The target is a DinB family protein from Flavobacterium.

Target sequence: MHTLASQLIAEITAFERQFHEGHISGFEVKSGESIWSKKEILGHLIDSARYNLERFTEIQYAENPYTVRQYNQDKQVKANQYQQRESSELLLLWSALNRQIAFIMQCQTTETLALPLLLPDGTTSDLRFLMTDYIHHIQHHLIEIRK

Starting nanobody, numbered sequentially along the chain: QVQLVESGGGLVQAGDSLRLSCAASGRTFRIYADGWFRQALGKEREFVAVITLARGNTYYTDSVKGRFTISRDNAKNTVYLQMNSLKPEDTAVYYCARTWNLFSTDLESVNSMDYWGQGTQVTVSS

Computed backbone of the complex, before any changes:
Amino acid sequence: MHTLASQLIAEITAFERQFHEGHISGFEVKSGESIWSKKEILGHLIDSARYNLERFTEIQYAENPYTVRQYNQDKQVKANQYQQRESSELLLLWSALNRQIAFIMQCQTTETLALPLLLPDGTTSDLRFLMTDYIHHIQHHLIEIRK
Amino acid sequence: QVQLVESGGGLVQAGDSLRLSCAASGRTFRIYADGWFRQALGKEREFVAVITLARGNTYYTDSVKGRFTISRDNAKNTVYLQMNSLKPEDTAVYYCARTWNLFSTDLESVNSMDYWGQGTQVTVSS
């Protein structure tokens, strides 16, 4: 239960250190107009944090099963104009949202982790899957930023 | 982790058909959709076709509708692109792509794909 929260805190802490030490090359470089920079990938992770903080909170009081909705990733990144914003402000926002998510993860019990949800593909799952998937999503994109 | 390997490319004449294959290996947490993208010399990588895993819904870029068909063999973990009535304009490196992201509505974007193959060259001579 707290293992998910500890994993998330470790990811936050490691990325903050790596960012502050200047170990991320080409952070703002765009290799094409329609291709996200590493900075825009961090922006996408901010969007993902916003949507998932809402999902992790709402499932605890919504009618069963909770319905997980999709969003348009490119349009979210474009509307938020992450490429034009200060990088340190993006890091602070991403970190703060994920520290709140980690706190919510710490609050879960075996019973609440079993709360059912309906995925966008029509299959059913539970809160444990959604939180685990969220960490994998972060890990995947942080690998891309670190290249 | 996940490895995608394309095959089936080559040199053909306009009007010919060609079938691309993309074999996936490795462990993944979840699969939502597989797609094909292409990149012509000097251009950005562009969407060609996508197929969703659960429902098998397909989407195509306008220039290939009616000519190209995407399909998937779940047992072999392989996705295919059948390309009929090929035109010189179809000349490109074709990339297989996969996403596990159930939560994006934009499957036509390169940014929505989580894994990419190495690419296979398709050249259509007039």

All structures here are computed, and so is every verdict on whether a replacement strengthens, weakens or maintains binding; nothing is measured.

The first design makes the replacement Asn57Asp in the binder's CDR2, where the asparagine has no lasting contact with the target. Predicted affinity is essentially unchanged. The aspartate also stays clear of the target, so the added charge probably has nothing to act on. Elsewhere, binder Arg30 no longer rests against target Phe129. The starting nanobody remains the running best.

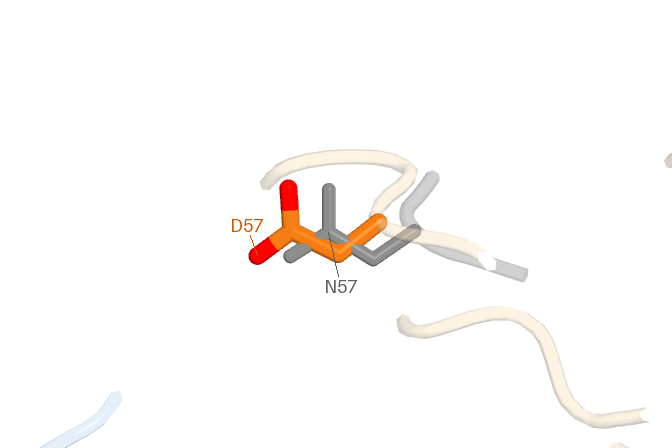
Asn57Asp, with no target residue near enough to draw; in the close-ups the old side chain is gray, the new one orange and target residues blue. Here and below, any dashes link polar atoms that lie close in one sampled model; the discussion ignores those that don't recur across predictions.

Trp100Asn and Asp114Ser come together in CDR3. The tryptophan lies against target His136, His137 and His140, all in a helix, and the aspartate touches and hydrogen-bonds to His140. This design is about as good a predicted binder as the running best, and it is not kept. Asn100 makes no persistent contact, and Ser114 only grazes His140. The contacts do not explain why so much can be given up at so little cost.

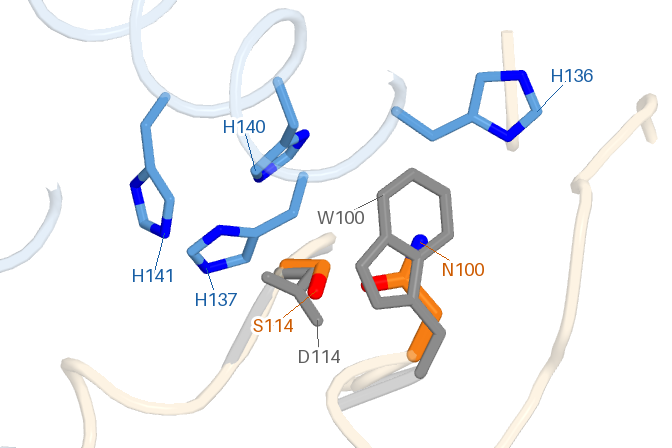
Trp100Asn and Asp114Ser beside target His136, His137, His140 and His141.

Another CDR3 pair is Phe103Val with Val110Ser. The phenylalanine sits among target Arg55, Val68, Leu119, Pro120 and Leu130, and its backbone hydrogen-bonds to that of target Tyr71. Val110 merely brushes target Ser34 and Ile35. Predicted affinity falls sharply, and the pair is discarded. The binder can no longer be placed reliably on the target, so there are no new contacts to read. The likelier cause is that valine is too small for the largely hydrophobic pocket the ring fills, although the serine may contribute.

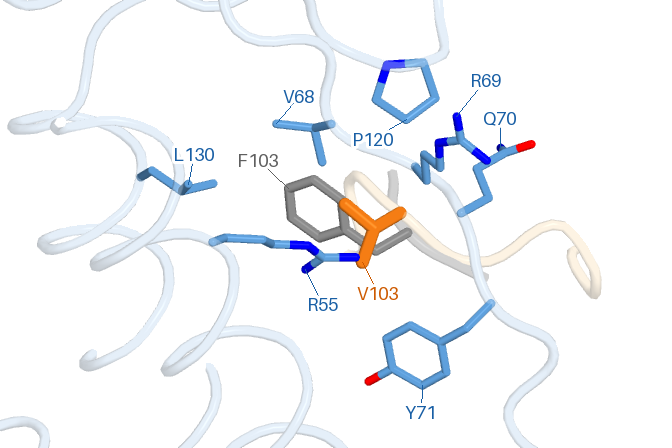
Phe103Val with the surrounding target residues, including Arg55, Val68, Tyr71, Pro120 and Leu130.

In CDR1, Phe29Leu replaces a ring that rests against target Phe129, Thr132, Asp133 and His136. Predicted binding holds roughly level, leaving the running best in place. Leucine keeps only the contact with His136, which suggests that the broader packing of the phenylalanine adds little.

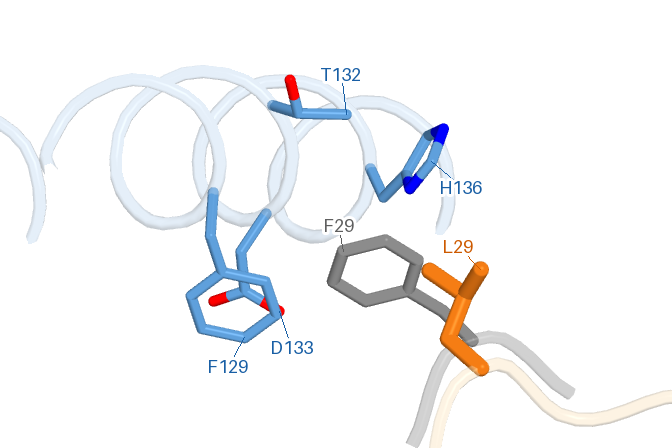
Phe29Leu near target Phe129, Thr132, Asp133 and His136.

Asn111Asp and Ser112Asn alter neighbouring CDR3 positions. Asn111 lies against target Trp36 and hydrogen-bonds to the backbone of Ser34 and Trp36, as well as to Asp74, whereas Ser112 has only a glancing contact with target Gln73. The result is a much poorer predicted binder and is set aside. No dependable binding arrangement emerges. An asparagine amide can both donate and accept hydrogen bonds, while aspartate would lose the donor and bring a negative charge next to Asp74. That is a plausible cause, though the two replacements are not separated.

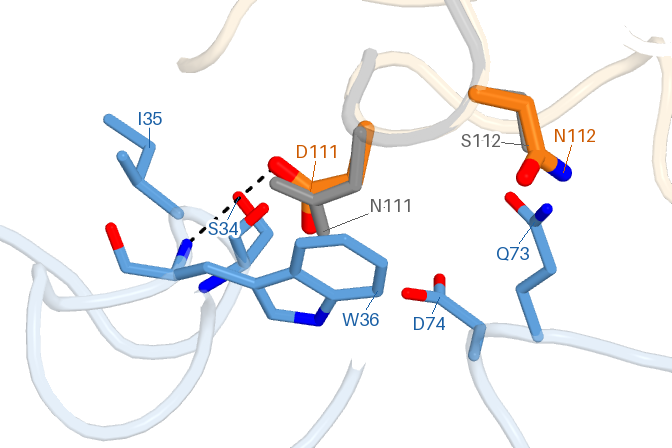
Asn111Asp and Ser112Asn with target Ser34, Ile35, Trp36, Gln73 and Asp74.

The next design combines Thr105Ile and Tyr115Pro, both in CDR3. The threonine lies along target Gln70 and Tyr71, pairs its backbone with that of Tyr71 and hydrogen-bonds to the backbone of Asn72. Tyr115 just reaches target His140. Together the replacements are predicted to impair binding, and neither is retained. Ile105 touches Gln70, Tyr71 and Asn72 but forms neither hydrogen bond, Pro115 has no stable contact, and binder Phe29 loses touch with target Asp133. Losing the threonine hydroxyl beside a polar loop may matter, and proline could also distort the base of CDR3.

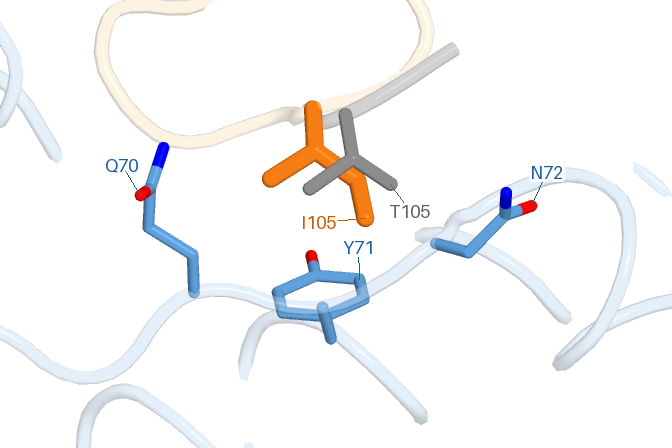
Thr105Ile alongside target Gln70, Tyr71 and Asn72.

Tyr32Phe removes a CDR1 hydroxyl from a residue that hydrogen-bonds to target Gln70, while Phe103Leu changes the ring in the pocket around target Val68 and Leu130. Predicted affinity falls, so the running best stands. Phe32 now meets target Asp121 and has no bond to Gln70. Leu103 retains target Arg55 and Pro120 but loses Val68, Leu119, Leu130 and the backbone bond to Tyr71, and binder Thr105 also stops packing against Tyr71. Incomplete filling of the pocket would fit both this design and the valine design, though a share for position 32 cannot be excluded.

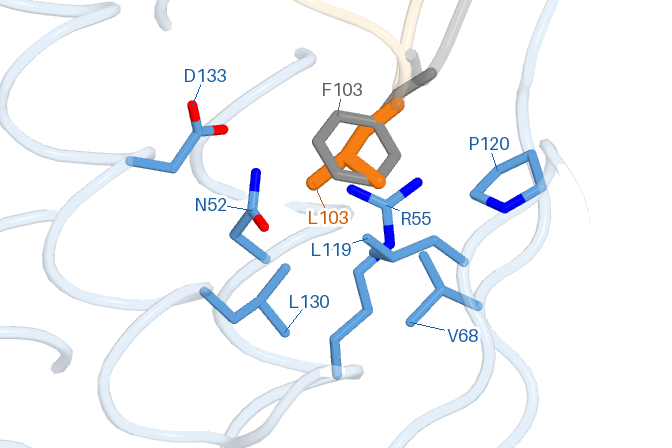
Phe103Leu among target residues including Arg55, Val68, Leu119, Pro120 and Leu130.

Phe103Ile and Thr105Ile together replace the pocket ring and the threonine that lies along target Gln70 to Asn72. This design is a poorer predicted binder and is dropped. Both isoleucines keep their backbone bonds to Tyr71, and binder Ser112 gains a hydrogen bond to target Gln73. However, Ile103 packs only against target Arg55 and Pro120, and Ile105 only against Gln70, with the bond to Asn72 gone. Backbone pairing alone therefore seems insufficient when the side chains fit less well.

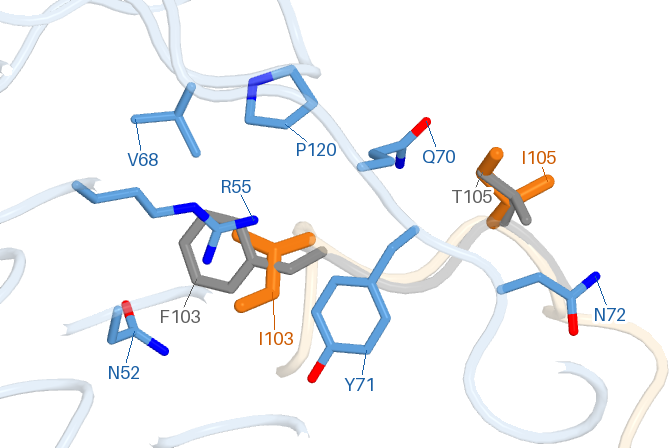
Phe103Ile and Thr105Ile with target residues including Arg55, Val68, Gln70, Tyr71, Asn72 and Pro120.

Also in CDR3, Asn101Thr accompanies Asp106Phe. The asparagine lightly touches target Gln73 and His137, and the aspartate sits close to the like charge of target Asp74. The pair is predicted to impair binding severely and is not carried forward. Thr101 settles against His137, while Phe106 lies against Asn72 and makes backbone hydrogen bonds to Tyr71 and Gln73. Binder Phe103 picks up the contact with target Asp133 that Phe29 loses. With new contacts formed and a repulsion removed, the modelled interface offers no clear explanation for the drop.

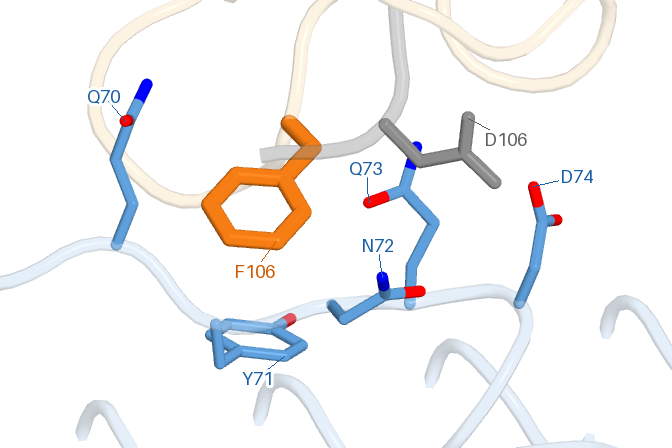
Asp106Phe beside the target stretch from Gln70 to Asp74.

Ser104Asn changes a CDR3 serine that touches target Gln73 and bonds through its backbone to Gln70. Predicted affinity rises, and this design becomes the running best. Asn104 stays against Gln73 and now hydrogen-bonds to its backbone. Binder Asn101 also gains a bond to Gln73, while binder Ser109 loses its bond to Asp74. The gain belongs to this single replacement, probably because the longer amide reaches polar groups that the serine hydroxyl cannot.

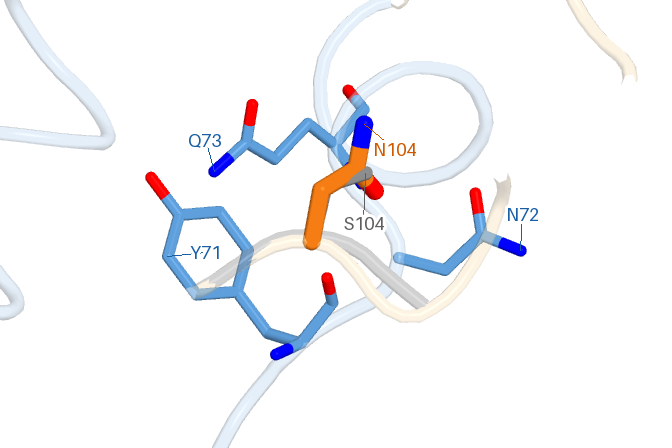
Ser104Asn next to target Tyr71, Asn72 and Gln73.

On this background come Phe29Tyr and Thr105Asp. Phe29 here contacts target Phe129, Asp133 and His136, and Thr105 retains its packing and hydrogen bonds along Gln70 to Asn72. The combination is a better predicted binder and takes over as the running best. Tyr29 gives up Phe129 but stays against Asp133 and His136 and adds a hydrogen bond to Asp133. Asp105 preserves the threonine's interactions and also packs against Asn72, as does binder Asp106, while binder Arg30 leaves Phe129. A hydroxyl suits the target carboxylate and a small polar side chain suits the loop, so either or both could account for the gain.

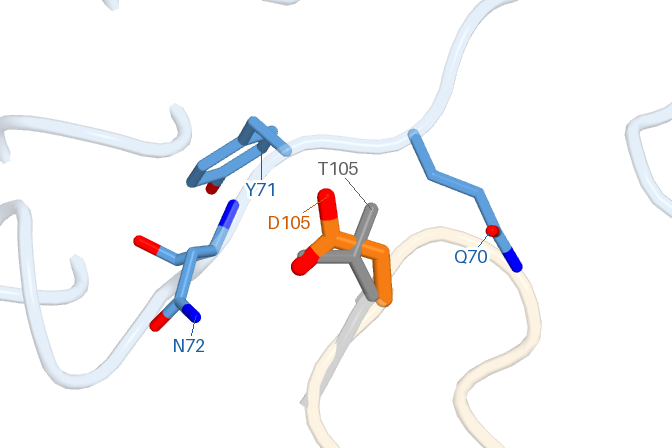
Thr105Asp alongside target Gln70, Tyr71 and Asn72.

Arg55Tyr, in the binder's CDR2, is paired with Asp106Tyr. The arginine skims target Asp121 and Gly122, and the aspartate touches target Asn72 near the negative charge of Asp74. There is no appreciable change in predicted binding, and neither tyrosine is adopted. Tyr55 rests against Asp121 and Tyr106 against Asn72 and Asp74, while binder Ser109 loses contact with Asp74. Removing the like charge again brings no net benefit. This design also suggests that a ring at 106 is not by itself the reason the earlier phenylalanine design fared so poorly.

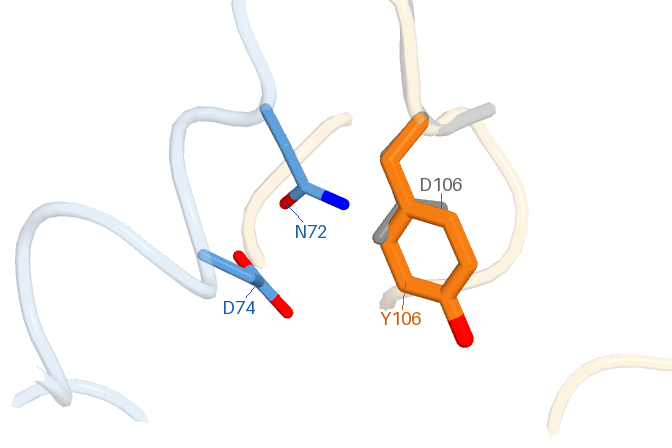
Asp106Tyr near target Asn72 and Asp74.

Tyr32Val and Asp114Tyr replace the CDR1 tyrosine bonded to target Gln70 and the CDR3 aspartate bonded to His140. They are predicted to improve binding, and both enter the running best. Val32 has no regular target contact, but Tyr114 hydrogen-bonds to His137 and lies against His140 and His141. Binder Ala54, Arg55 and Leu102 each gain an interaction with target Asp121. Against this, Tyr29 no longer packs against Asp133, Asp105 loses its bond to the Asn72 backbone, and Asp106 leaves Asn72. Tyrosine plausibly spans the histidines better than a short side chain can, though the smaller residue at 32 may also help nearby loops settle.

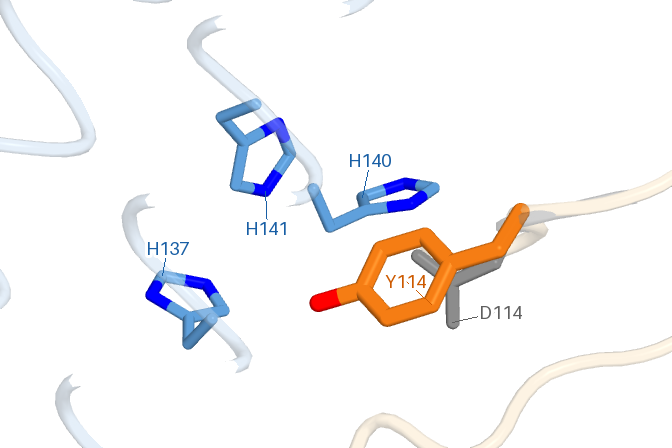
Asp114Tyr beside target His137, His140 and His141.

Leu102Val and Asp105Tyr flank the pocket-filling Phe103. The leucine contacts target Leu119, Pro120 and Asp121 and bonds through its backbone to Gln70. The aspartate runs along Gln70 to Asn72, with hydrogen bonds to the Tyr71 backbone and to Asn72. Predicted affinity declines, and the pair is rejected. Val102 touches only target Phe129, and Tyr105 rests against Tyr71 and Asn72 without either bond. Binder Phe103 loses target Arg55 and its pairing with Tyr71, bonding to Gln70 instead, and the hydrogen bond to Gln73 passes from binder Asn101 to Ser112. The shorter and bulkier side chains together seem to shift CDR3 out of register with the target loop.

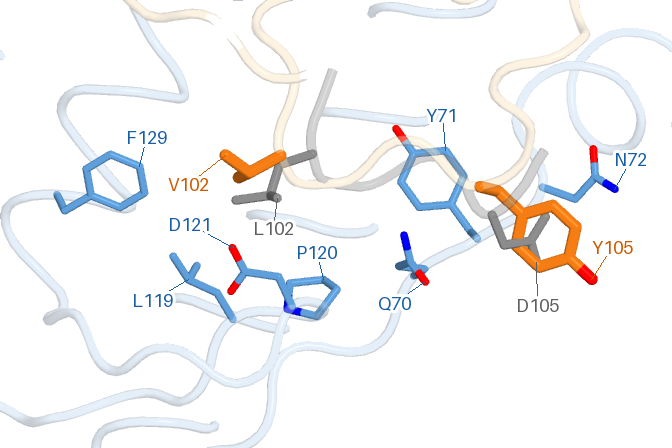
Leu102Val and Asp105Tyr with target Gln70, Tyr71, Asn72, Leu119, Pro120, Asp121 and Phe129.

Asn111Glu revisits the asparagine that lies against target Trp36 and bonds to Asp74 and the backbone of Ser34 and Trp36. The outcome is a poorer predicted binder, which is not kept. Glutamate holds on to Trp36 but loses the bonds to Ser34 and Asp74. Binder framework residue Glu44 also loses its bonds to the backbone of target Glu33 and Ser34, and binder Arg55 its bond to Asp121, although Asp105 regains the Asn72 backbone. As with aspartate, the likely problem is an acid that cannot donate hydrogen bonds and is repelled by Asp74.

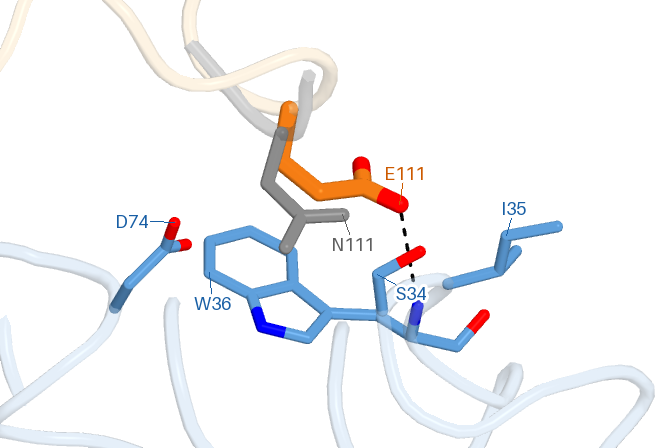
Asn111Glu with target Ser34, Ile35, Trp36 and Asp74.

The best design overall carries Phe29Tyr, Tyr32Val, Ser104Asn, Thr105Asp and Asp114Tyr. It is a much better predicted binder than the starting nanobody, and its interface is modelled with confidence.

Final sequence: QVQLVESGGGLVQAGDSLRLSCAASGRTYRIVADGWFRQALGKEREFVAVITLARGNTYYTDSVKGRFTISRDNAKNTVYLQMNSLKPEDTAVYYCARTWNLFNDDLESVNSMYYWGQGTQVTVSS

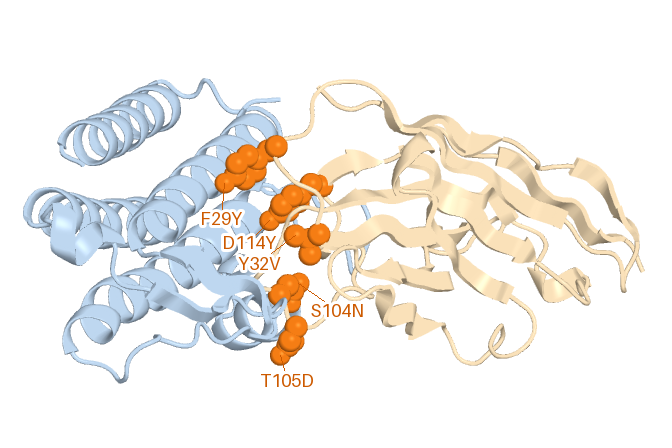
The whole final complex, with the target in pale blue, the binder in pale orange and the side chains that differ from the start as orange spheres.

The predictions favor a binder whose CDR3 follows the target loop from Gln70 to Asn72 and on to Gln73, anchored by Phe103 among target Arg55, Val68, Leu119, Pro120 and Leu130. Around that ring they favor leucine at 102 against Leu119 to Asp121, asparagine at 104 for bonding to Gln73, and a small polar residue such as aspartate at 105. Position 111 does best with its neutral amide between target Ser34, Trp36 and Asp74. Tyrosines at 29 and 114 suit target Asp133 and the histidines at 137, 140 and 141 respectively, while position 32 can be as small as valine. Apart from Ser104Asn, these gains all come from paired replacements, so their individual shares are uncertain.

The predictions argue most directly against an acid at 111. They also disfavor designs with a smaller aliphatic residue at 103, valine at 102, or isoleucine or tyrosine at 105, although each of these appears only alongside another replacement. Removing the charge at 106 shows no predicted benefit, and added contacts alone do not make a better predicted binder.